# Side-chain choices in an antibody Fv against a CRS1 / YhbY domain

The target is a CRS1 / YhbY superfamily domain from Verrucomicrobiota: MNLLSSKEKAELRGAAQRLKPAIHIGKNGLGEPVVLEIRKAFERDELIKIDFKAERPEIESMSLEIERKTQSQCVGGVGKKRSFHRKMPEPLAEG

The starting Fv, with each chain numbered sequentially: VH: QITLKESGPTLVKPTQTLTLTCTVSGFLHPSPKDHWIRQPPGKALEWLGVIWFLGTANYNAAFMSRLTITKDNSKNQVVLTMNNMDPVDTATYYCARLVNPQHDDDYWGQGTLVTVSS VL: DIQMTQSPSSLSASVGDRVTITCKASQDIGNYLAWYQQKPGKAPKLLIYDASKRYTGVPDRFSGSGYGTDFTFTISSLQPEDIATYFCQQDDALPLTFGQGTKLEIK

In silico complex, binder last:
Amino acid sequence: MNLLSSKEKAELRGAAQRLKPAIHIGKNGLGEPVVLEIRKAFERDELIKIDFKAERPEIESMSLEIERKTQSQCVGGVGKKRSFHRKMPEPLAEG
Amino acid sequence: QITLKESGPTLVKPTQTLTLTCTVSGFLHPSPKDHWIRQPPGKALEWLGVIWFLGTANYNAAFMSRLTITKDNSKNQVVLTMNNMDPVDTATYYCARLVNPQHDDDYWGQGTLVTVSS
Amino acid sequence: DIQMTQSPSSLSASVGDRVTITCKASQDIGNYLAWYQQKPGKAPKLLIYDASKRYTGVPDRFSGSGYGTDFTFTISSLQPEDIATYFCQQDDALPLTFGQGTKLEIK
Repeated sequence: MNLLSSKEKAELRGAAQRLKPAIHIGKNGLGEPVVLEIRKAFERDELIKIDFKAERPEIESMSLEIERKTQSQCVGGVGKKRSFHRKMPEPLAEG
Repeated sequence: QITLKESGPTLVKPTQTLTLTCTVSGFLHPSPKDHWIRQPPGKALEWLGVIWFLGTANYNAAFMSRLTITKDNSKNQVVLTMNNMDPVDTATYYCARLVNPQHDDDYWGQGTLVTVSS
Repeated sequence: DIQMTQSPSSLSASVGDRVTITCKASQDIGNYLAWYQQKPGKAPKLLIYDASKRYTGVPDRFSGSGYGTDFTFTISSLQPEDIATYFCQQDDALPLTFGQGTKLEIK
């Protein structure tokens, strides 16, 4: 996984500013169905905004787990929202 | 307020390379993705490709060997380059930002008709 | 690639009529389906997205429904200004694909 620079993360946060969350994580947290939903969202977009119904420490913990399970990088966010980036697969493979 | 405009040549000869530029104007934030789509006269729309915010592109396999999409975020420009043009490539070419779960806006340029003939 | 098959290819109806156009996807696309209106010489205009959500500024007479593979677009009471070509577009997978269109004429 190619790590994003601090500059790239800042630019992606700017791009995410006007996005609506694609996914809302409720009180049941980050289960397998939610992880699958995030993976499917990354099939259509490189930059995904997620809204969390949780407090900051739990959001940080779930963000690390999301990065591992979806092979993405958290680029930050505001409040209870965080955005994640994953480069689209090369055009060689469809599924 | 936000507008997309395609610019470039309207007439090319067979075998030549087409270069079109999509310029985005108005007050806006950087877009996470931009599309190129074309429409041959009287026919269905054909998706050509998409370019993502950091410059990765995905292409329709039918055009992949001769198609390149690039962008310059500092100029709000997306550039389409299509090699080896043929009369069947005659079409109106559009750049577009399409609605999806993360944003509610759908913007198309007015389109530019590109005619490929000797 | 996901094939979008639209019917009918053309349709003639009177002002005030209910008009129905269908679109069938070659595989399950959930609700990732849009309907566009296009007038000659103009770029497409989005009417319906996510199969059933009306885009901003679109009159109430336009509606959409469906999920999975079978989708329906309806104009509840045809108006003179609705003369156009209408087509569906799937947004579930790349490449994005479009229906071949339905030319709508008023008798």

All structures and binding outcomes here are computed predictions, and none comes from an assay.

## The heavy-chain loops around target L19 and D45

The first candidate combines heavy-chain W52->V and Q102->Y, and predicted binding weakens relative to the parent, meaning the best design so far. W52 lies against target R44, D45, E46 and M88, whereas valine reaches only E46. Q102 packs against target L19, A22 and I48 and hydrogen-bonds to the backbone of K20, L47 and K49. Tyrosine loses those bonds and rests on target A22 and A41, and the pose shifts. Either change could be responsible, and neither is kept.

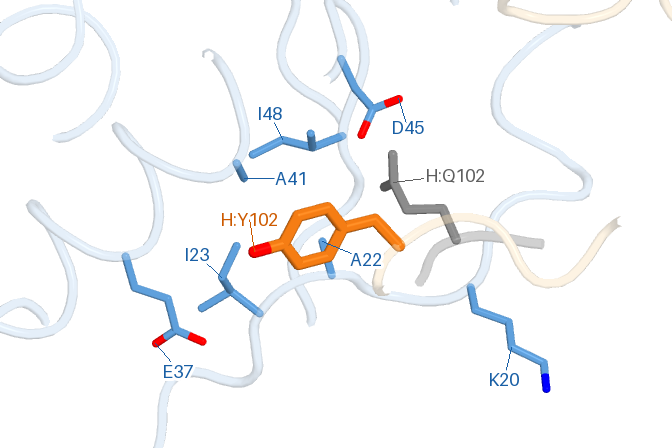
Heavy-chain Q102->Y, with the old side chain gray, the new one orange, and target residues including K20, A22, A41 and I48 blue. The close-ups each come from a single predicted structure, whose polar contacts are dashed; the text goes by what most predictions agree on, which may be fewer bonds.

With heavy-chain P32->M, modelled binding is essentially unaffected. Proline in CDR-H1 only grazes target L19, while methionine packs against both L19 and L47. The added hydrophobic contact brings no clear benefit, so proline stays.

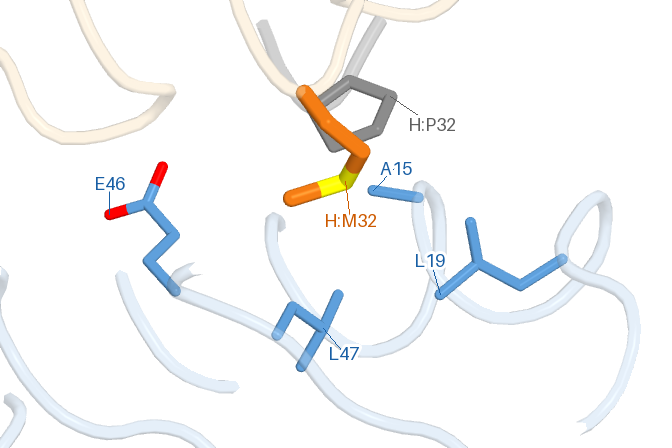
Heavy-chain P32->M beside target A15, L19, E46 and L47.

Introduced together, heavy-chain W52->I and light-chain D92->E are a predicted setback. Isoleucine keeps target E46 and M88 but gives up R44 and D45. Light-chain position 92 makes only marginal contact with either acid. The loss of the broad aromatic ring is the likelier cause, although the pair cannot establish this. The parent stands.

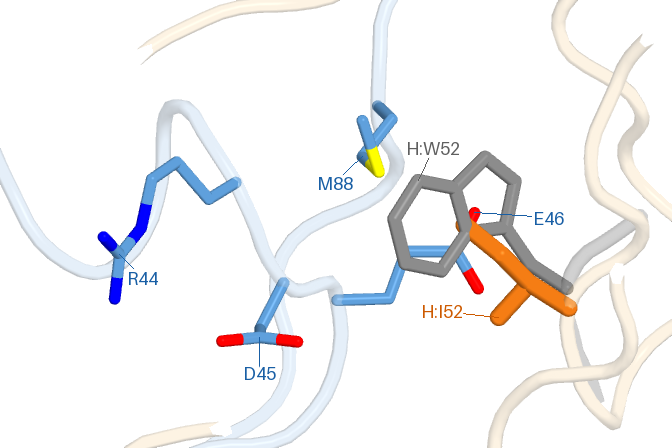
Heavy-chain W52->I among target R44, D45, E46 and M88.

Computed binding after heavy-chain N100->I is about the same. The CDR-H3 asparagine brushes target D45, and isoleucine finds no lasting partner. Heavy-chain Q102 loses its contact with target A22 and its bonds to the L47 and K49 backbone, while heavy-chain D105 gains a salt bridge to target R18. These effects may cancel, and the change is dropped.

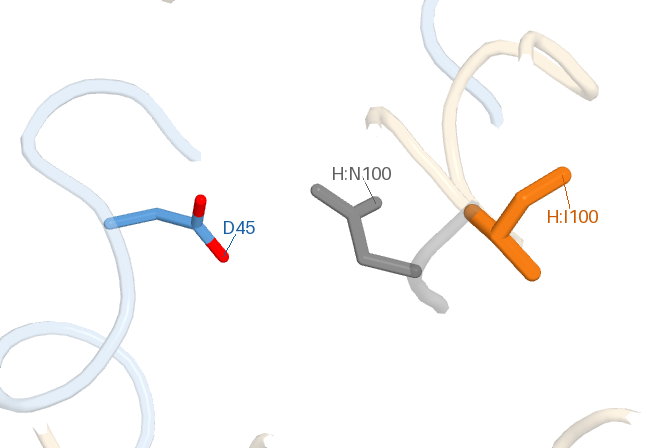
Heavy-chain N100->I near target D45.

## CDR-H2 and the helix carrying target L12

For heavy-chain F53->V, the prediction is improved binding relative to the parent. Both side chains sit on target E11, L12 and A15, so the new contacts arise elsewhere. Heavy-chain H29 hydrogen-bonds to target Q17, and heavy-chain P32 and L54 pack against target L19 and E8, respectively. A compact side chain plausibly lets the loops settle closer to the helix. This candidate becomes the parent.

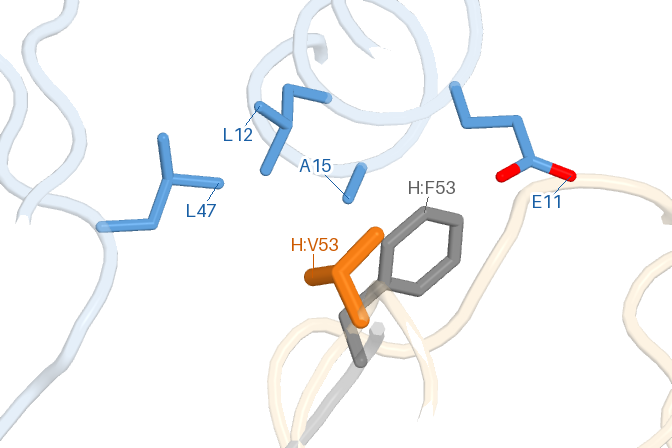
Heavy-chain F53->V beside target E11, L12, A15 and L47.

In the case of heavy-chain L54->K, predicted binding suffers badly. Leucine covers target E8 and L12. Lysine leaves L12, touches target L4 and forms a salt bridge with E8. Neither that bridge nor a new one between light-chain D91 and target R44 rescues the candidate, which suggests that nonpolar cover over L12 is worth more than the added charge pairs. Leucine stays.

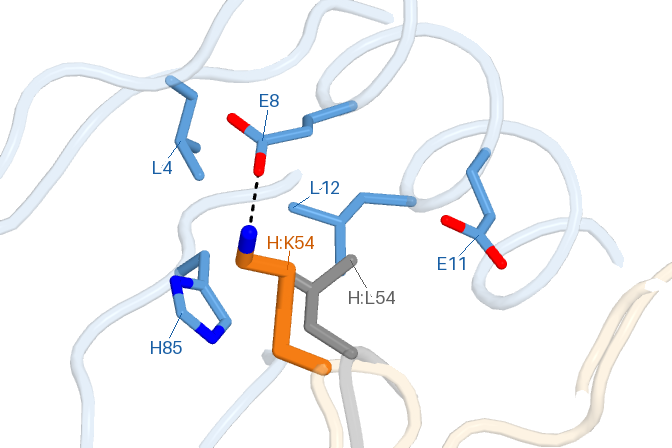
Heavy-chain L54->K among target L4, E8, E11, L12 and H85.

## The CDR1 loops and target Q17, R18 and R44

Made together, heavy-chain H29->Q and light-chain Y32->A are predicted to be roughly neutral. H29 hydrogen-bonds to target Q17 and lies against Q17 and R18, whereas glutamine here rests on G14. Light-chain Y32 packs against and hydrogen-bonds to target R44, and alanine holds no steady contact. These interactions appear dispensable, but nothing is gained and the parent remains.

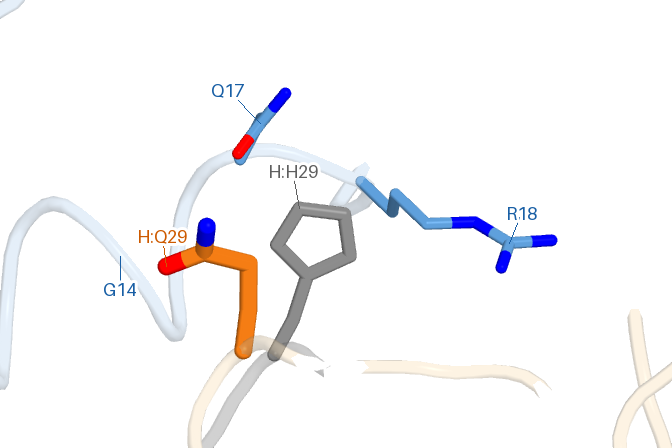
Heavy-chain H29->Q near target G14, Q17 and R18.

Binding after heavy-chain F27->Y is expected to be much the same. Either ring lies against target R18, and the added hydroxyl picks up no new partner. Phenylalanine is retained.

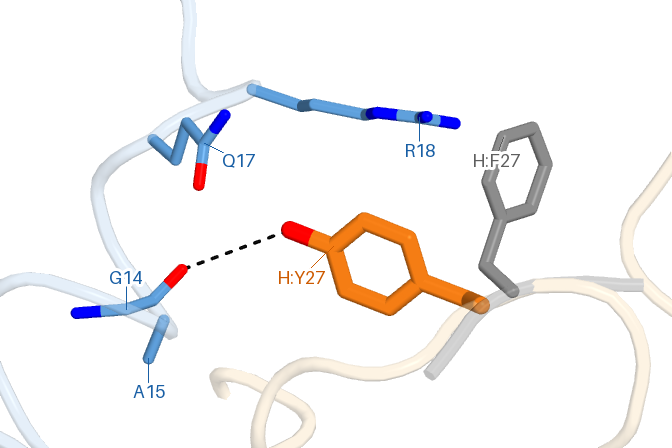
Heavy-chain F27->Y beside target G14, A15, Q17 and R18.

For heavy-chain H29->S, computed binding is about level with the parent. Serine gives up the histidine's contacts with target Q17 and R18 and only skims G14. The change is not adopted, but tolerance of so small a residue suggests that this position contributes little.

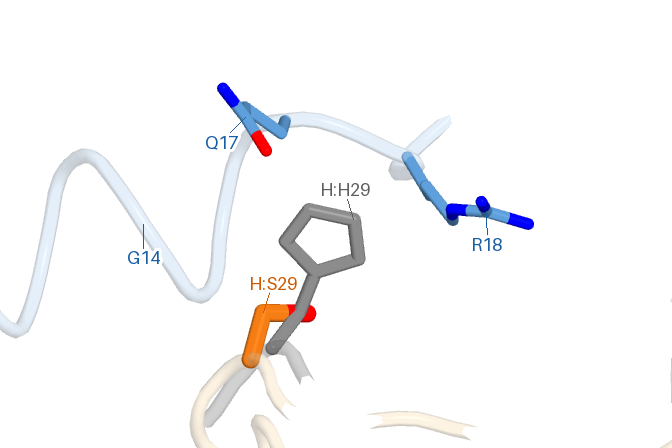
Heavy-chain H29->S with target G14, Q17 and R18.

With heavy-chain H29->Q alone, predicted binding is again largely unaffected. Glutamine packs against target G14 and, this time, preserves a hydrogen bond to Q17. Comparison with the earlier pair implies that removing the light-chain Y32 ring costs little. The parent keeps histidine.

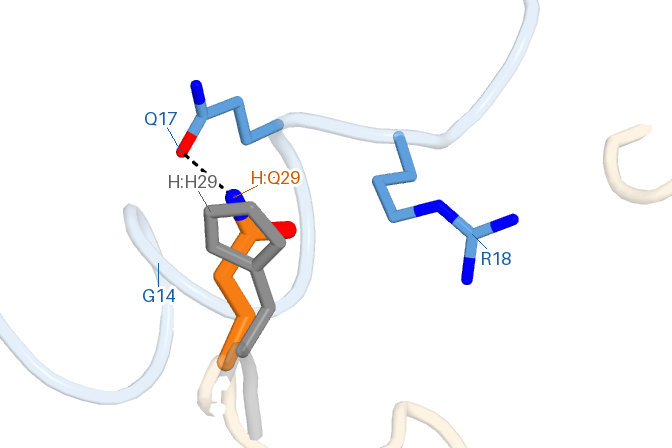
Heavy-chain H29->Q beside target G14, Q17 and R18.

## Ring size, branching and charge across the heavy-chain face

Introduced as a pair, heavy-chain W52->Y and V53->T are close to neutral in the model. Tyrosine holds target E46 and M88 but loses D45. Threonine, shaped much like valine, keeps target E11, L12 and A15. An aromatic ring beside a small branched residue may be sufficient, though the two effects could also offset each other. Neither is carried forward.

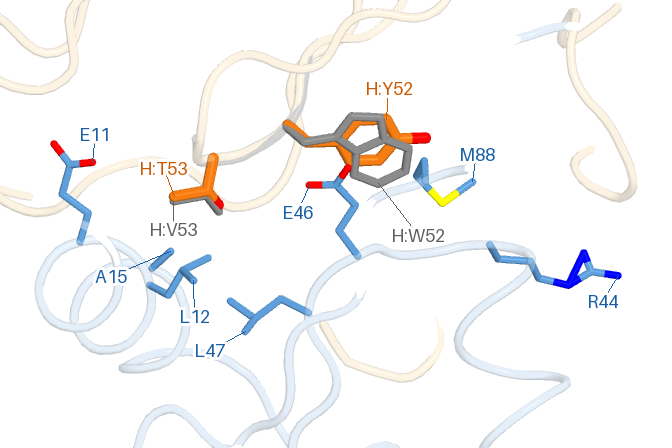
Heavy-chain W52->Y and V53->T with target residues including E11, L12, A15, E46 and M88.

Predicted binding after heavy-chain D104->W is weaker. The CDR-H3 aspartate both packs against target K20 and forms a salt bridge with it. Tryptophan preserves the packing but cannot pair with the charge, which probably explains the loss. Aspartate stays.

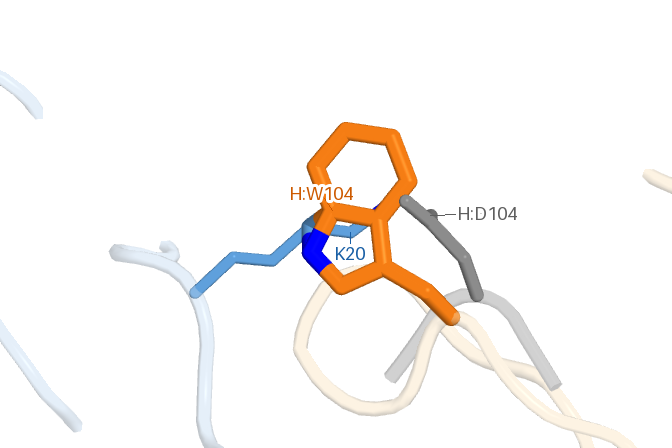
Heavy-chain D104->W beside target K20.

For heavy-chain H29->E, the prediction is little change from the parent. Glutamate lies against target G14 and Q17, without the hydrogen bond to Q17 and without a salt bridge to nearby R18. Placing an acid near an arginine does not ensure that they pair. The change is set aside.

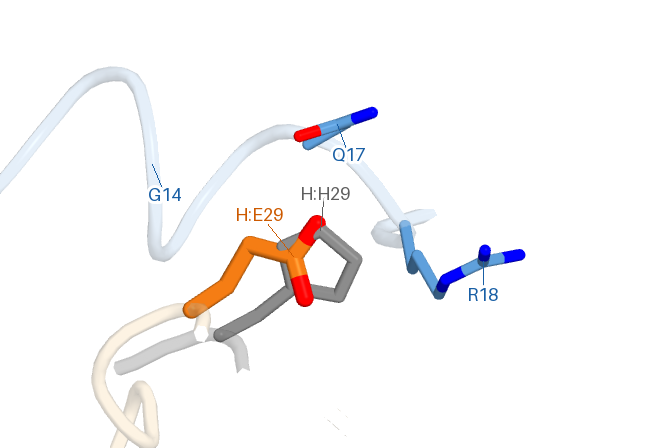
Heavy-chain H29->E near target G14, Q17 and R18.

With heavy-chain V53->L, modelled binding suffers. Leucine still touches target E11, L12 and A15, but heavy-chain P30 and P32 lose their packing against target G14 and L19, respectively. Since phenylalanine also trails valine and threonine is tolerated in a pair, the site seems to prefer a short, beta-branched side chain. Valine remains.

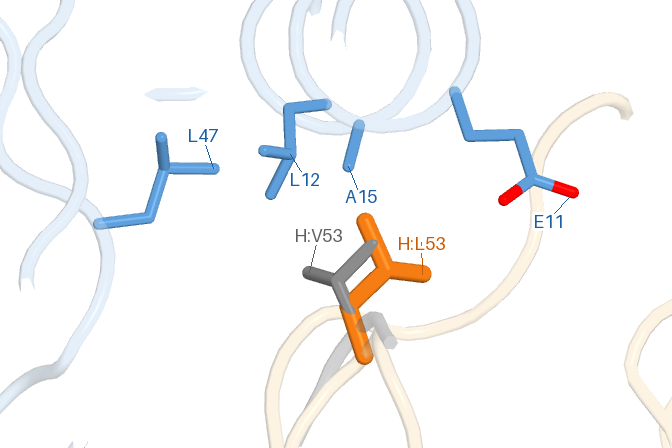
Heavy-chain V53->L beside target E11, L12, A15 and L47.

## The target's C-terminal loop and its K20 and R44 side

Introduced into the parent, heavy-chain N58->T is a predicted improvement. The CDR-H2 asparagine hydrogen-bonds to the backbone of target P89 and packs against P91, while threonine merely grazes M88. Elsewhere, heavy-chain K33 and L54 gain packing against target D45 and E11, respectively, and light-chain D92 gains a backbone hydrogen bond to target R44. The local contacts do not explain the gain, though these wider adjustments might. This candidate becomes the parent.

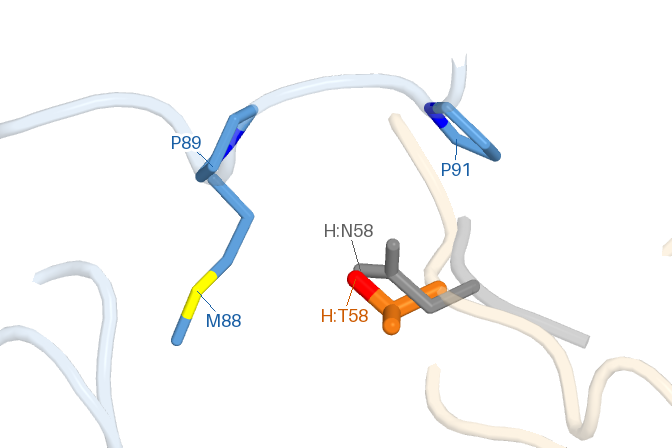
Heavy-chain N58->T near target M88, P89 and P91.

Binding after heavy-chain N100->S and light-chain D91->Y is predicted to be stronger. Heavy-chain position 100 trades a faint contact with target D45 for one with K20, and light-chain position 91 only brushes target R44 before and after. Around them, heavy-chain P101 gains packing against R44, and light-chain D50 forms a salt bridge with K20. Against this, light-chain Y32 loses its hydrogen bond to R44, and light-chain K53 brings a like charge near K20. The benefit appears indirect and cannot be assigned to either change alone. Both are kept.

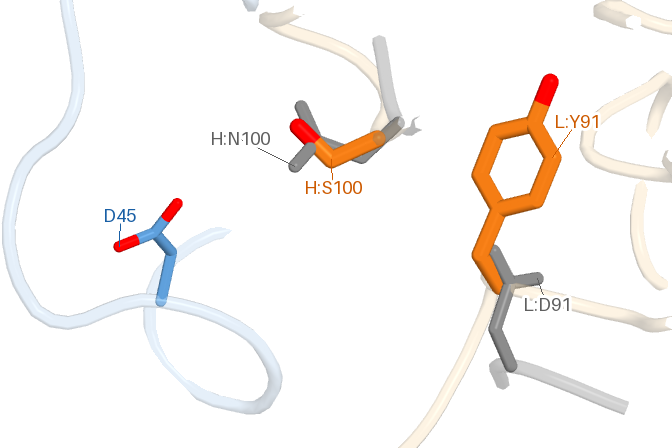
Light-chain D91->Y and heavy-chain N100->S, shown with target D45.

## The interface as a whole

The best design carries heavy-chain F53->V, N58->T and N100->S with light-chain D91->Y. Its predicted binding is far better than that of the starting Fv, and its interface is modelled with confidence.

Its sequence is: VH: QITLKESGPTLVKPTQTLTLTCTVSGFLHPSPKDHWIRQPPGKALEWLGVIWVLGTATYNAAFMSRLTITKDNSKNQVVLTMNNMDPVDTATYYCARLVSPQHDDDYWGQGTLVTVSS VL: DIQMTQSPSSLSASVGDRVTITCKASQDIGNYLAWYQQKPGKAPKLLIYDASKRYTGVPDRFSGSGYGTDFTFTISSLQPEDIATYFCQQYDALPLTFGQGTKLEIK

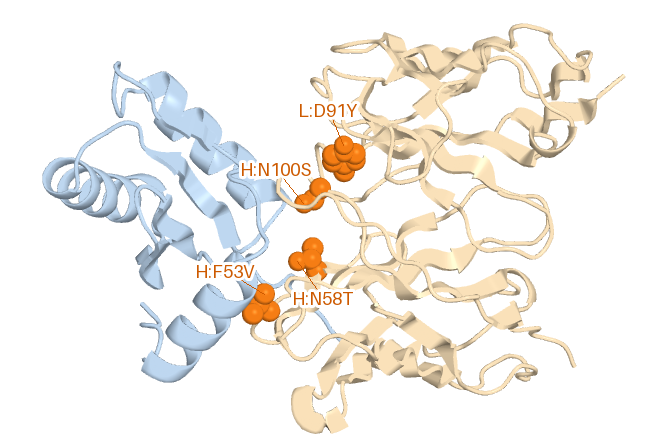
The final complex, with the target pale blue, the binder pale orange, and side chains that differ from the start as orange spheres.

The predictions favor an interface carried by CDR-H2 and CDR-H3. On the target helix bearing E8, E11, L12 and A15, they favor a short, beta-branched residue at heavy-chain 53 and nonpolar leucine at 54. Target K20 calls for an acid at heavy-chain 104. Evidence from paired changes also supports an aromatic ring at heavy-chain 52, over target E46 and M88, and glutamine at heavy-chain 102, where it can bond to the target backbone.

Around this core, the predictions favor threonine at heavy-chain 58, and heavy-chain S100 together with light-chain Y91. Heavy-chain K33 pairs with target D45, and light-chain D92 with target K40 and R44, although no candidate isolates their value. Heavy-chain 29 accepts a range of polar residues.

The choices to avoid are all on the heavy chain: extra bulk at 53, lysine at 54, trading the acid at 104 for a bulky ring and, less certainly, a smaller aliphatic residue at 52 or tyrosine at 102.